Biochemist: A lone tryptophan ends our target's sequence and forms part of the site. The target is the arginine repressor C-terminal domain protein from Streptococcus sp. oral taxon 056.

Its sequence: MKLAEHTILDVSFLGNMINLKLVPGSTAVIKRQIVEAFAEEIFSIIADDDSILLILKDEKNLQAILKVIKNW

The starting antibody Fv, numbered sequentially along each chain: VH: QVQLQQSGPEDVKPGASVKISCKASGYTSPSTVPSWNWVKQSPGKGLEWLAHISEEGFTNYNPSLKSRATLTVDKSSSTVYLELRSLTSEDSSVYYCARVDFPFRGPPKYYWGQGTTVTVSS VL: DIVMTQTPSSLPVSLGDQASISCRSSQSLLSSLGNNALEWYLQKPGQSPKLLIYKASNRASGVPDRFSGSGSGTDFTLKISRVEAEDLGIYYCFQFLQKPLTFGAGTKLELK

Here is the predicted structure of the unmutated complex.
Amino acid sequence: MKLAEHTILDVSFLGNMINLKLVPGSTAVIKRQIVEAFAEEIFSIIADDDSILLILKDEKNLQAILKVIKNW
Amino acid sequence: QVQLQQSGPEDVKPGASVKISCKASGYTSPSTVPSWNWVKQSPGKGLEWLAHISEEGFTNYNPSLKSRATLTVDKSSSTVYLELRSLTSEDSSVYYCARVDFPFRGPPKYYWGQGTTVTVSS
Amino acid sequence: DIVMTQTPSSLPVSLGDQASISCRSSQSLLSSLGNNALEWYLQKPGQSPKLLIYKASNRASGVPDRFSGSGSGTDFTLKISRVEAEDLGIYYCFQFLQKPLTFGAGTKLELK
């Protein structure tokens, strides 16, 4: 069941960065889950009203993390 | 279940300001994140989204407000405020508070206040 | 801005009729993850709006199954299989794909 898809509108990546576009006003709920799930893999996470930029410590983890997020 | 109670009707003159409140009561799951929205309904017209404020304090305003609006939230009282400045007769409307609670899993939950009538007349 | 165009503006019906309301968006509302950022609301006389349909086709909690939403991308339809008196009011479609968030102009469902 991909219920996070109610709030996630787009997922893209570049290098060790993942960019999420979200329903406006919903970023905090998704940001909280990202931090809970991937705390050890995250170098930095930046959010505004409708987007999250996730910067990973190691690019090799990107595809695995991306797959988890897309299946949320 | 969340209930939203808005402040009472306002009858004001052109050029004035008004500050409308919306207070939430009832149970909210700690795993959800609210977004507070304001929606305008002019007489004989439809709905217009005006603005929202997110849990983290991000605000976004419809450009139609022309920077005349400010949203604030008092988290200790679960109350959001919409201030509208430099009012004209075109601002005469019913103003709805709408709250969207975003869970991580499951659909968002939506709550609406009863509406606040603002009448701008000279 | 994404413009939401609803037709018709007024829909006279008899109780028991099927009703069909159209909403078209000026841009696709289909997210890259395959969900439409489209909702339907009903505002009954003297009441606040209430969510009927989310993600174009999913009924909100407590909404009767005589309501159904369909469509994708730019063309969306709300159908009521058998109109009841409690269904009368103004129906709005709403997009939340991009800011500013926008409603359609509304469709008034009313008795003939």

Structural biologist: Every structure and binding outcome here is computed, not measured.

Biochemist: Heavy-chain F104I replaces a CDR-H3 ring lying against target Ile30, Gln33 and Trp72. Could it weaken the interaction?

Structural biologist: Unlikely; predicted binding stays similar, so the start remains the incumbent, our best so far. Isoleucine only grazes target Leu3, Val29 and Gln33, suggesting the ring's packing is dispensable.

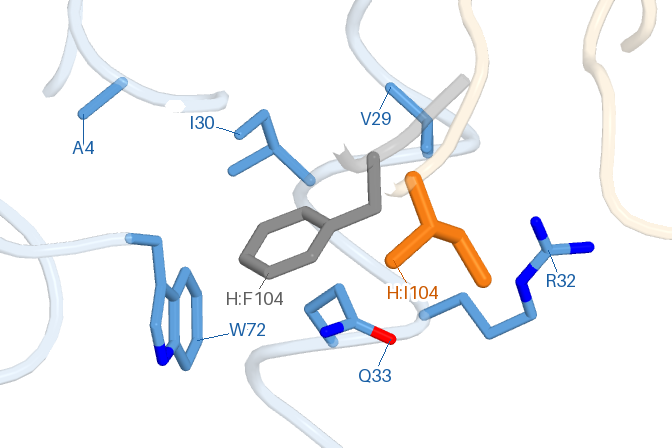
Heavy-chain F104I, old side chain gray and new orange, with target Ile30, Gln33 and Trp72 in blue. Each close-up shows one of several predicted models, with close polar atoms joined by dashes; the text counts only contacts that most of the models share.

Biochemist: Take heavy-chain T32D, S54G, F58L and F102V. Threonine grazes target Arg32, serine meets Gly25, and the phenylalanines cover Ala47 to Asp49 and Thr7, Val23, Gly25 and Ser26, respectively. Is this affinity-maturing?

Structural biologist: No, predicted affinity erodes. Aspartate and glycine make no stable contact, leucine loses target Ala47, and valine meets only Val29. Lost aromatic packing may be responsible.

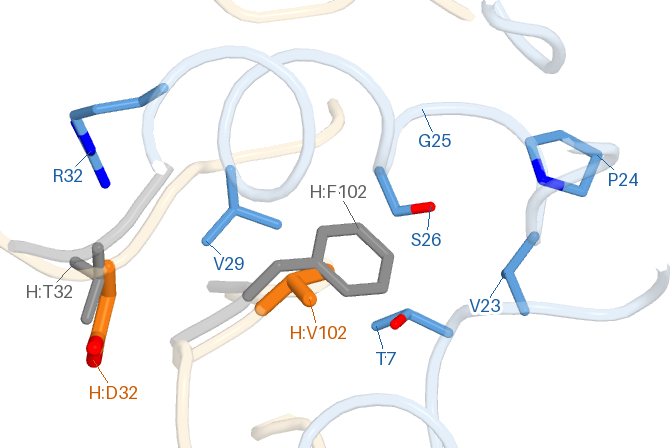
Heavy-chain F102V and T32D with target Val23, Val29 and Arg32.

Biochemist: Explain what heavy-chain S31P, S54R and F58P do with light-chain L101F. The originals contact target Arg32, Gly25, Ala47 to Asp49 and, faintly, Pro24, respectively.

Structural biologist: They greatly impair predicted binding. No reliable arrangement emerges, so contacts cannot explain it. Prolines might distort the loops, or larger side chains crowd the interface.

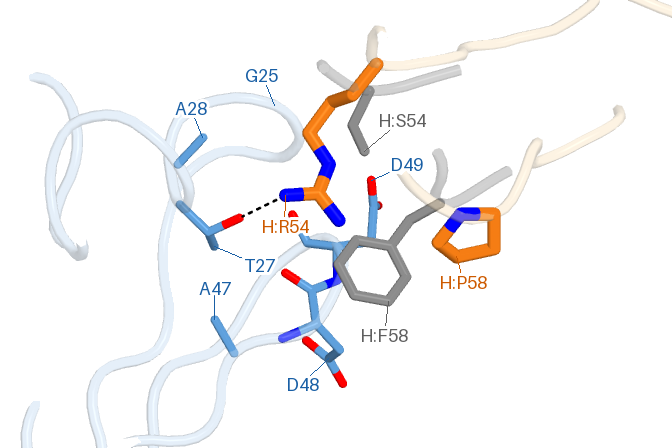
Heavy-chain S54R and F58P with target Gly25 and Asp49.

Biochemist: Heavy-chain S35G and E56Q replace a serine against target Gly25 and a glutamate salt-bridged to Lys31. How does this mutant compare with the incumbent?

Structural biologist: It is predicted to bind more weakly. Glycine has no lasting contact and glutamine just brushes target Ala28. Losing either the packing or the charge pair could matter.

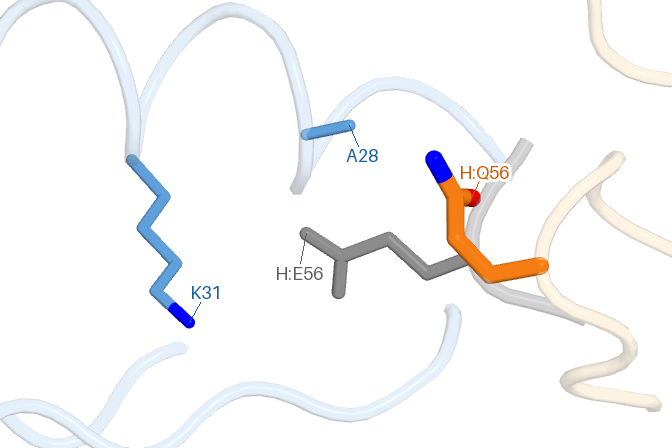
Heavy-chain E56Q with target Ala28 and Lys31.

Biochemist: Heavy-chain V33M lengthens a CDR-H1 residue resting on the target helix at Ala28 and Val29. Could it weaken binding?

Structural biologist: Unlikely; modelled binding is similar, and the incumbent stays. Methionine meets the same residues, so extra length apparently buys little.

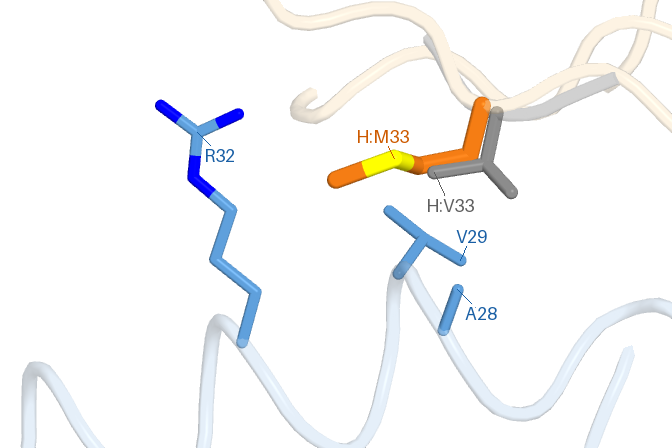
Heavy-chain V33M with target Ala28 and Val29.

Biochemist: Light-chain N35I replaces a CDR-L1 asparagine that scarcely reaches target Glu5. Would it count as affinity-maturing?

Structural biologist: Yes, predicted affinity improves, making this the incumbent. Isoleucine lies against target Glu5 and Leu9, while hydrogen bonding to the Leu9 backbone shifts from light-chain Ser32 to its neighbours Ser31 and Leu33. A nonpolar side chain probably covers that target leucine better than an amide does.

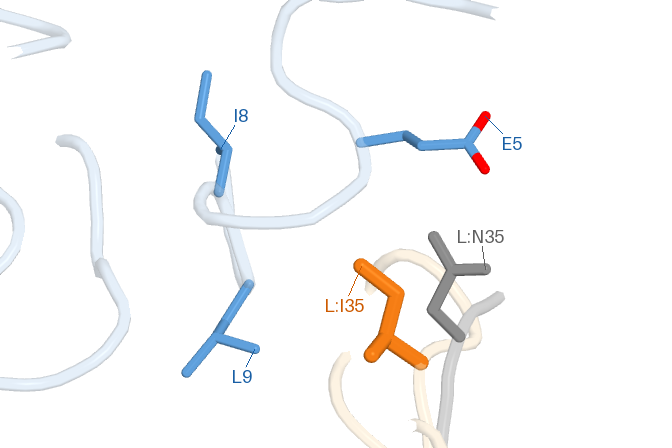
Light-chain N35I with target Glu5, Ile8 and Leu9.

Biochemist: Heavy-chain S54D and light-chain F96Y alter residues touching target Gly25 and Val23, respectively. What do they do?

Structural biologist: They enhance predicted binding, and both carry forward. Tyrosine keeps target Val23; aspartate keeps Gly25 and adds Asp49. A closer fit may help, but neighbouring acids would ordinarily repel, so the contacts leave the gain unexplained.

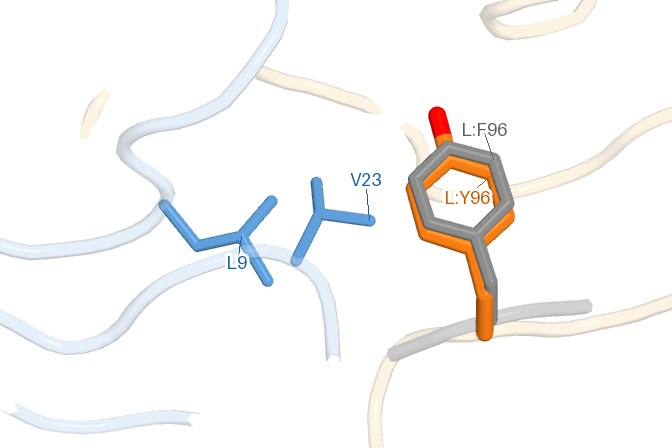
Light-chain F96Y with target Leu9 and Val23.

Biochemist: Heavy-chain S29D changes a serine without stable contacts, and V33S the valine on target Ala28 and Val29. Describe this mutant's binding.

Structural biologist: It is expected to match the incumbent, which stays. Aspartate remains unengaged, serine keeps only target Val29, and heavy-chain Glu56 gains a salt bridge to target Lys31. Valine seems unnecessary there.

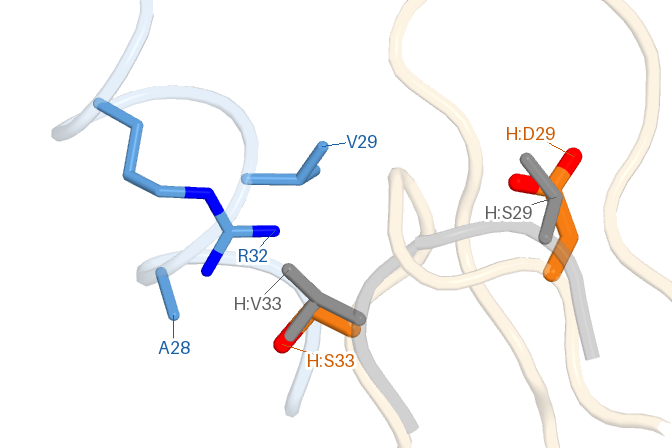
Heavy-chain V33S and S29D with target Ala28, Val29 and Arg32.

Biochemist: Heavy-chain F102T replaces the ring over target Thr7, Val23, Gly25 and Ser26, and light-chain K55H the lysine paired with target Glu5. Could they weaken binding?

Structural biologist: Yes, severely, by prediction. Threonine only skims the surface, while histidine hydrogen-bonds to the target backbone at Glu5 and His6. I suspect the missing ring, since a broad side chain suits a surface left open by glycine, but neither change is isolated.

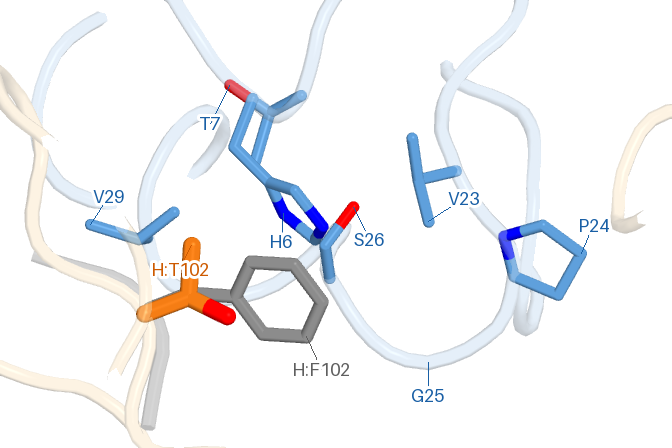
Heavy-chain F102T with target Thr7, Val23, Gly25 and Ser26.

Biochemist: Light-chain L33V shortens the leucine along target Ile8 to Asp10, and K55E reverses the charge facing Glu5. Do they mature affinity?

Structural biologist: No, computed affinity stays flat, and neither is kept. Valine retains target Leu9 and Asp10, and glutamate hydrogen-bonds to His6. The Glu5 salt bridge looks replaceable.

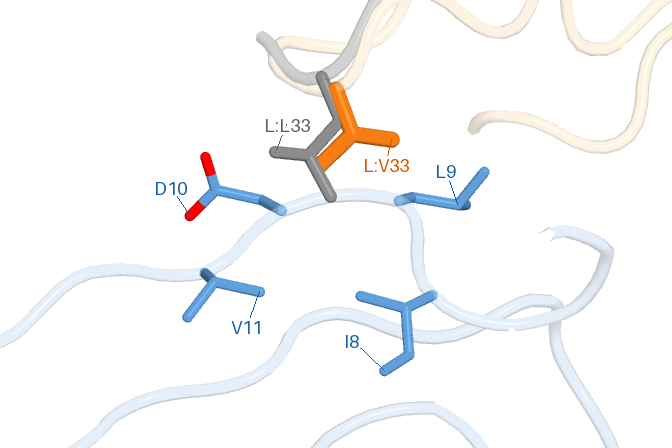
Light-chain L33V with target Ile8, Leu9 and Asp10.

Biochemist: Heavy-chain V33T comes with reversions: heavy-chain D54S and light-chain I35N and Y96F. The outgoing residues touch target Ala28 and Val29, Gly25 and Asp49, Glu5 and Leu9, and Val23, respectively. Explain the effect.

Structural biologist: Predicted binding is impaired. Threonine and phenylalanine preserve their contacts, but serine loses target Asp49, and asparagine trades its packing for a hydrogen bond to the Glu5 backbone. Undoing the earlier gains probably accounts for it.

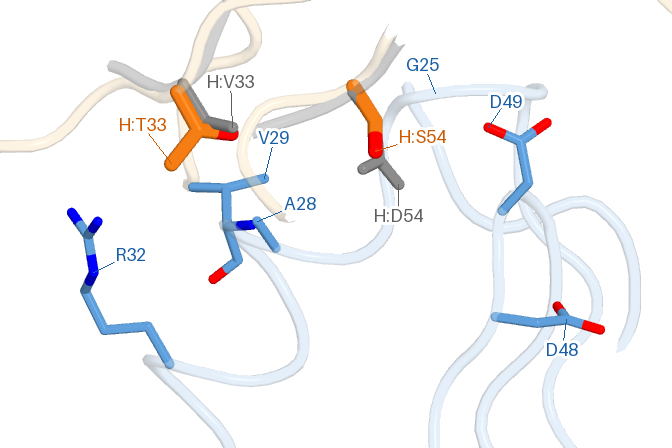
Heavy-chain V33T and D54S with target Gly25, Val29 and Asp49.

Biochemist: Consider heavy-chain F104Y and G106A with light-chain Y54V and L101T. Phenylalanine contacts target Leu3, Ile30, Gln33 and Trp72; glycine and tyrosine brush His6, and leucine Pro24. How does the mutant compare?

Structural biologist: It is modelled to bind much like the incumbent, which stands. The new tyrosine keeps only target Gln33, alanine grazes Met1 and Leu3, valine rests on His6, and threonine brushes Pro24. Again, Trp72 contact appears optional.

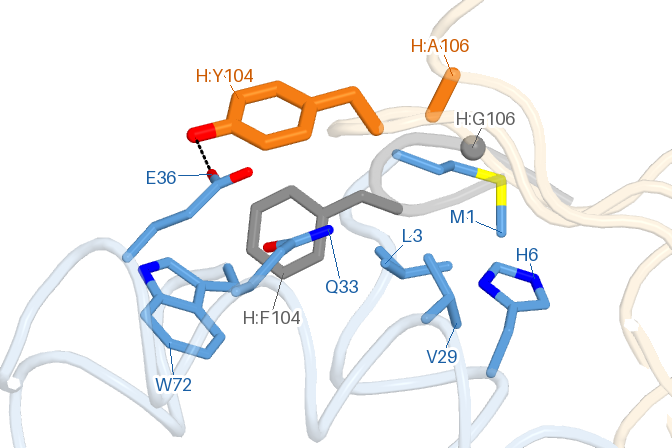
Heavy-chain F104Y and G106A with target Leu3, Gln33 and Trp72.

Biochemist: Heavy-chain F104I removes that same ring, alongside light-chain L33I, I35S and Y96A, whose originals cover target Ile8 to Asp10, Glu5 and Leu9, and Val23. Could this weaken binding?

Structural biologist: Yes, the predicted loss is large. The isoleucines keep only target Gln33 and Ile8, respectively, while serine and alanine make glancing contacts. Since heavy-chain F104I alone is tolerated, thinner light-chain packing around target Leu9 and Val23 is the likelier cause.

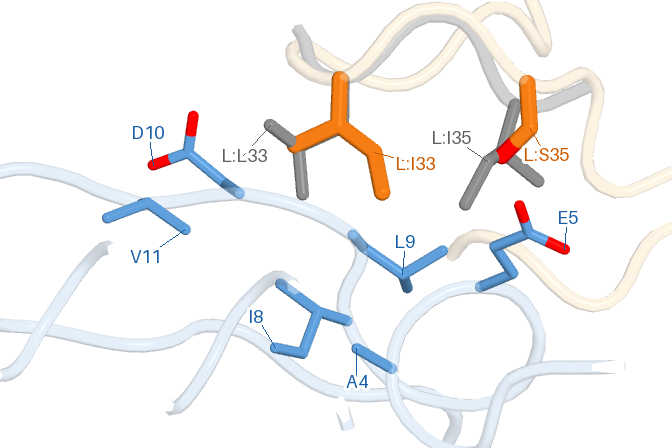
Light-chain L33I and I35S with target Glu5, Ile8 and Leu9.

Biochemist: Now heavy-chain T32S, V33S, E56D and R105I. Threonine grazes target Arg32, valine meets Ala28 and Val29, glutamate meets Ala28, and arginine has no settled partner. Is this affinity-maturing?

Structural biologist: Yes, predicted affinity rises, and this becomes the incumbent. The serines preserve the old contacts, aspartate brushes target Ala28 and Lys31, and isoleucine settles against Leu3. That nonpolar pairing may help, though no single change can take credit.

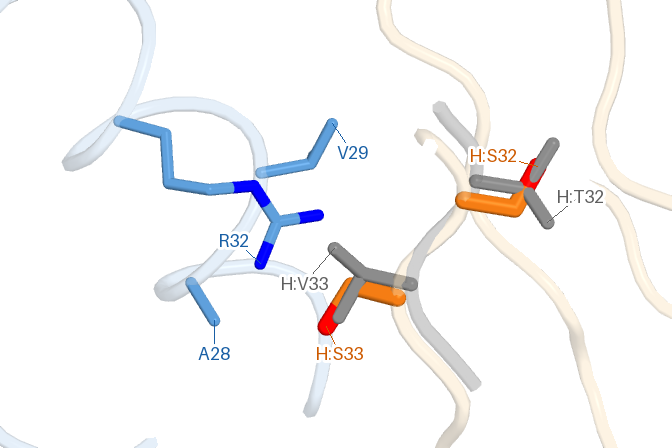
Heavy-chain V33S and T32S with target Ala28, Val29 and Arg32.

Biochemist: Heavy-chain I105T and light-chain L101W replace residues now against target Leu3 and Pro24, respectively. What happens to binding?

Structural biologist: It is predicted to fall sharply. Threonine moves to target Met1 and tryptophan stays on Pro24, but light-chain Lys99 loses target Pro24, and heavy-chain Phe104 loses target Ile30 and Trp72. The bulky indole may push its neighbours out of place.

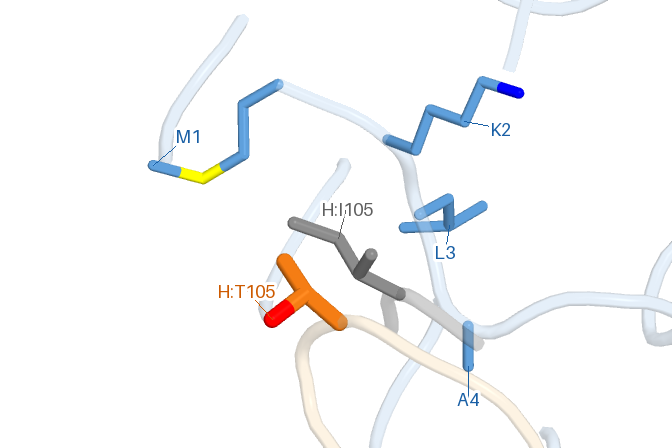
Heavy-chain I105T with target Met1 and Leu3.

Biochemist: Take heavy-chain H52R, P103I and I105E with light-chain K99N. Histidine and lysine both engage target Pro24 and Asp49, lysine also pairs with Asp50, proline grazes Val29, and isoleucine meets Leu3. How does this mutant bind?

Structural biologist: About as tightly as the incumbent, by prediction, so it is not adopted. Arginine forms a salt bridge with target Asp49 and asparagine hydrogen-bonds to it, perhaps offsetting the lost lysine. Isoleucine grazes target Val29, and glutamate still meets Leu3, suggesting that contact needs no strictly nonpolar residue.

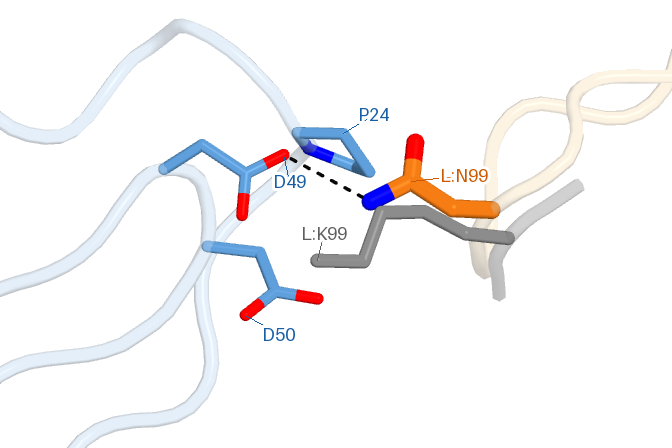
Light-chain K99N with target Pro24, Asp49 and Asp50.

Biochemist: Heavy-chain H52S and D56R join light-chain S32R and L101R. Histidine hydrogen-bonds to target Asp49, aspartate brushes Ala28 and Lys31, serine bonds to Asp10, and leucine touches Pro24. Could they weaken the interaction?

Structural biologist: Yes, a large loss is expected. Light-chain Arg32 pairs with target Asp10, but heavy-chain Ser52 loses contact. Heavy-chain Arg56 bonds to target Thr27 and the Asp48 backbone yet approaches the positive Lys31, and light-chain Arg101 sits against target Pro24. Repulsion, crowding and the lost histidine could all contribute.

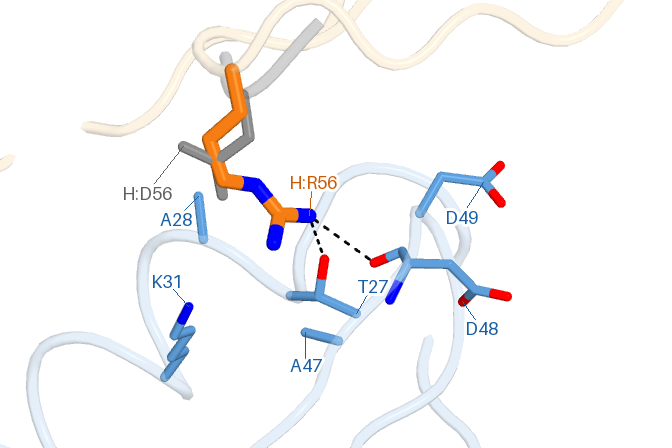
Heavy-chain D56R with target Thr27, Lys31 and Asp48.

Biochemist: Heavy-chain F102H alters the ring over target Thr7, Val23, Gly25 and Ser26, and light-chain S31W replaces a serine bonded to the target's Leu9 backbone. Would they mature affinity?

Structural biologist: No, predicted affinity erodes greatly. Histidine keeps only target Gly25 and Ser26. Tryptophan covers target Leu9, Asp10 and Lys21 without serine's hydrogen bond, and light-chain Leu97 loses its bond to target Lys21. Both reduced nonpolar cover and crowding are plausible.

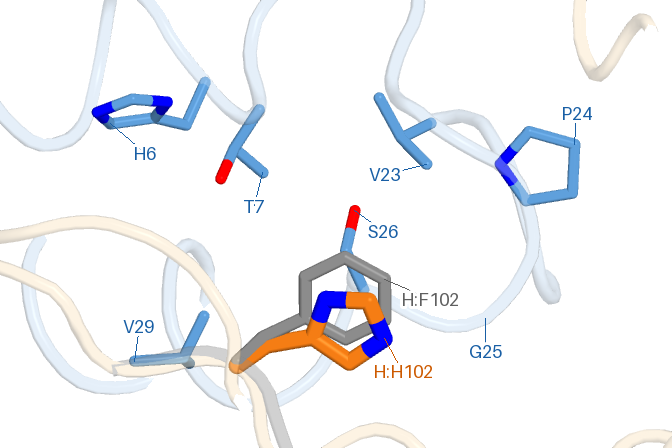
Heavy-chain F102H with target Thr7, Val23, Gly25 and Ser26.

Biochemist: Which design comes out best overall?

Structural biologist: The one carrying heavy-chain T32S, V33S, S54D, E56D and R105I with light-chain N35I and F96Y. Its predicted binding is far better than the start's.

Its sequence: VH: QVQLQQSGPEDVKPGASVKISCKASGYTSPSSSPSWNWVKQSPGKGLEWLAHIDEDGFTNYNPSLKSRATLTVDKSSSTVYLELRSLTSEDSSVYYCARVDFPFIGPPKYYWGQGTTVTVSS VL: DIVMTQTPSSLPVSLGDQASISCRSSQSLLSSLGINALEWYLQKPGQSPKLLIYKASNRASGVPDRFSGSGSGTDFTLKISRVEAEDLGIYYCFQYLQKPLTFGAGTKLELK

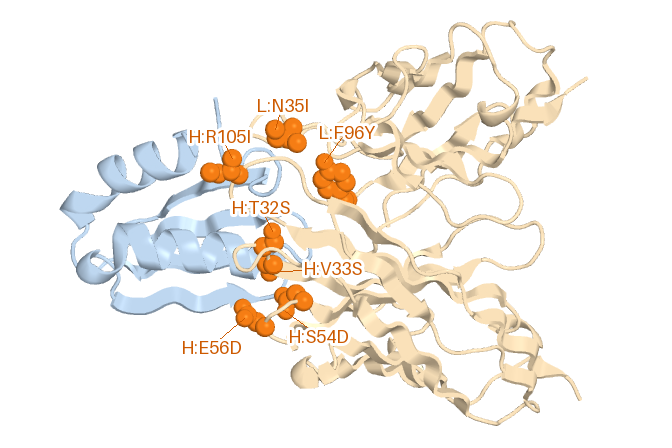
The final complex, target pale blue and binder pale orange, with side chains that differ from the start as orange spheres.

Biochemist: So what does this target want from a binder?

Structural biologist: The predictions favor nonpolar cover over target Leu9 and the loop from Val23 to Gly25. Isoleucine at light-chain 35 has the cleanest support. Combined changes also point to phenylalanine at heavy-chain 102, and to tyrosine at light-chain 96 together with aspartate at heavy-chain 54.

Around that core, they favor a small hydrogen-bonding residue at light-chain 31, and donors or positive charges facing target Asp49 from heavy-chain 52 and light-chain 99. Reaching target Leu3 from heavy-chain 105 may help, while heavy-chain 33 and 104 tolerate variety.

They argue against smaller or polar residues at heavy-chain 102, prolines at heavy-chain 31 and 58, positive charge beside target Lys31, and anything bulkier than leucine at light-chain 101. Each of those warnings is an inference from mutants carrying several changes.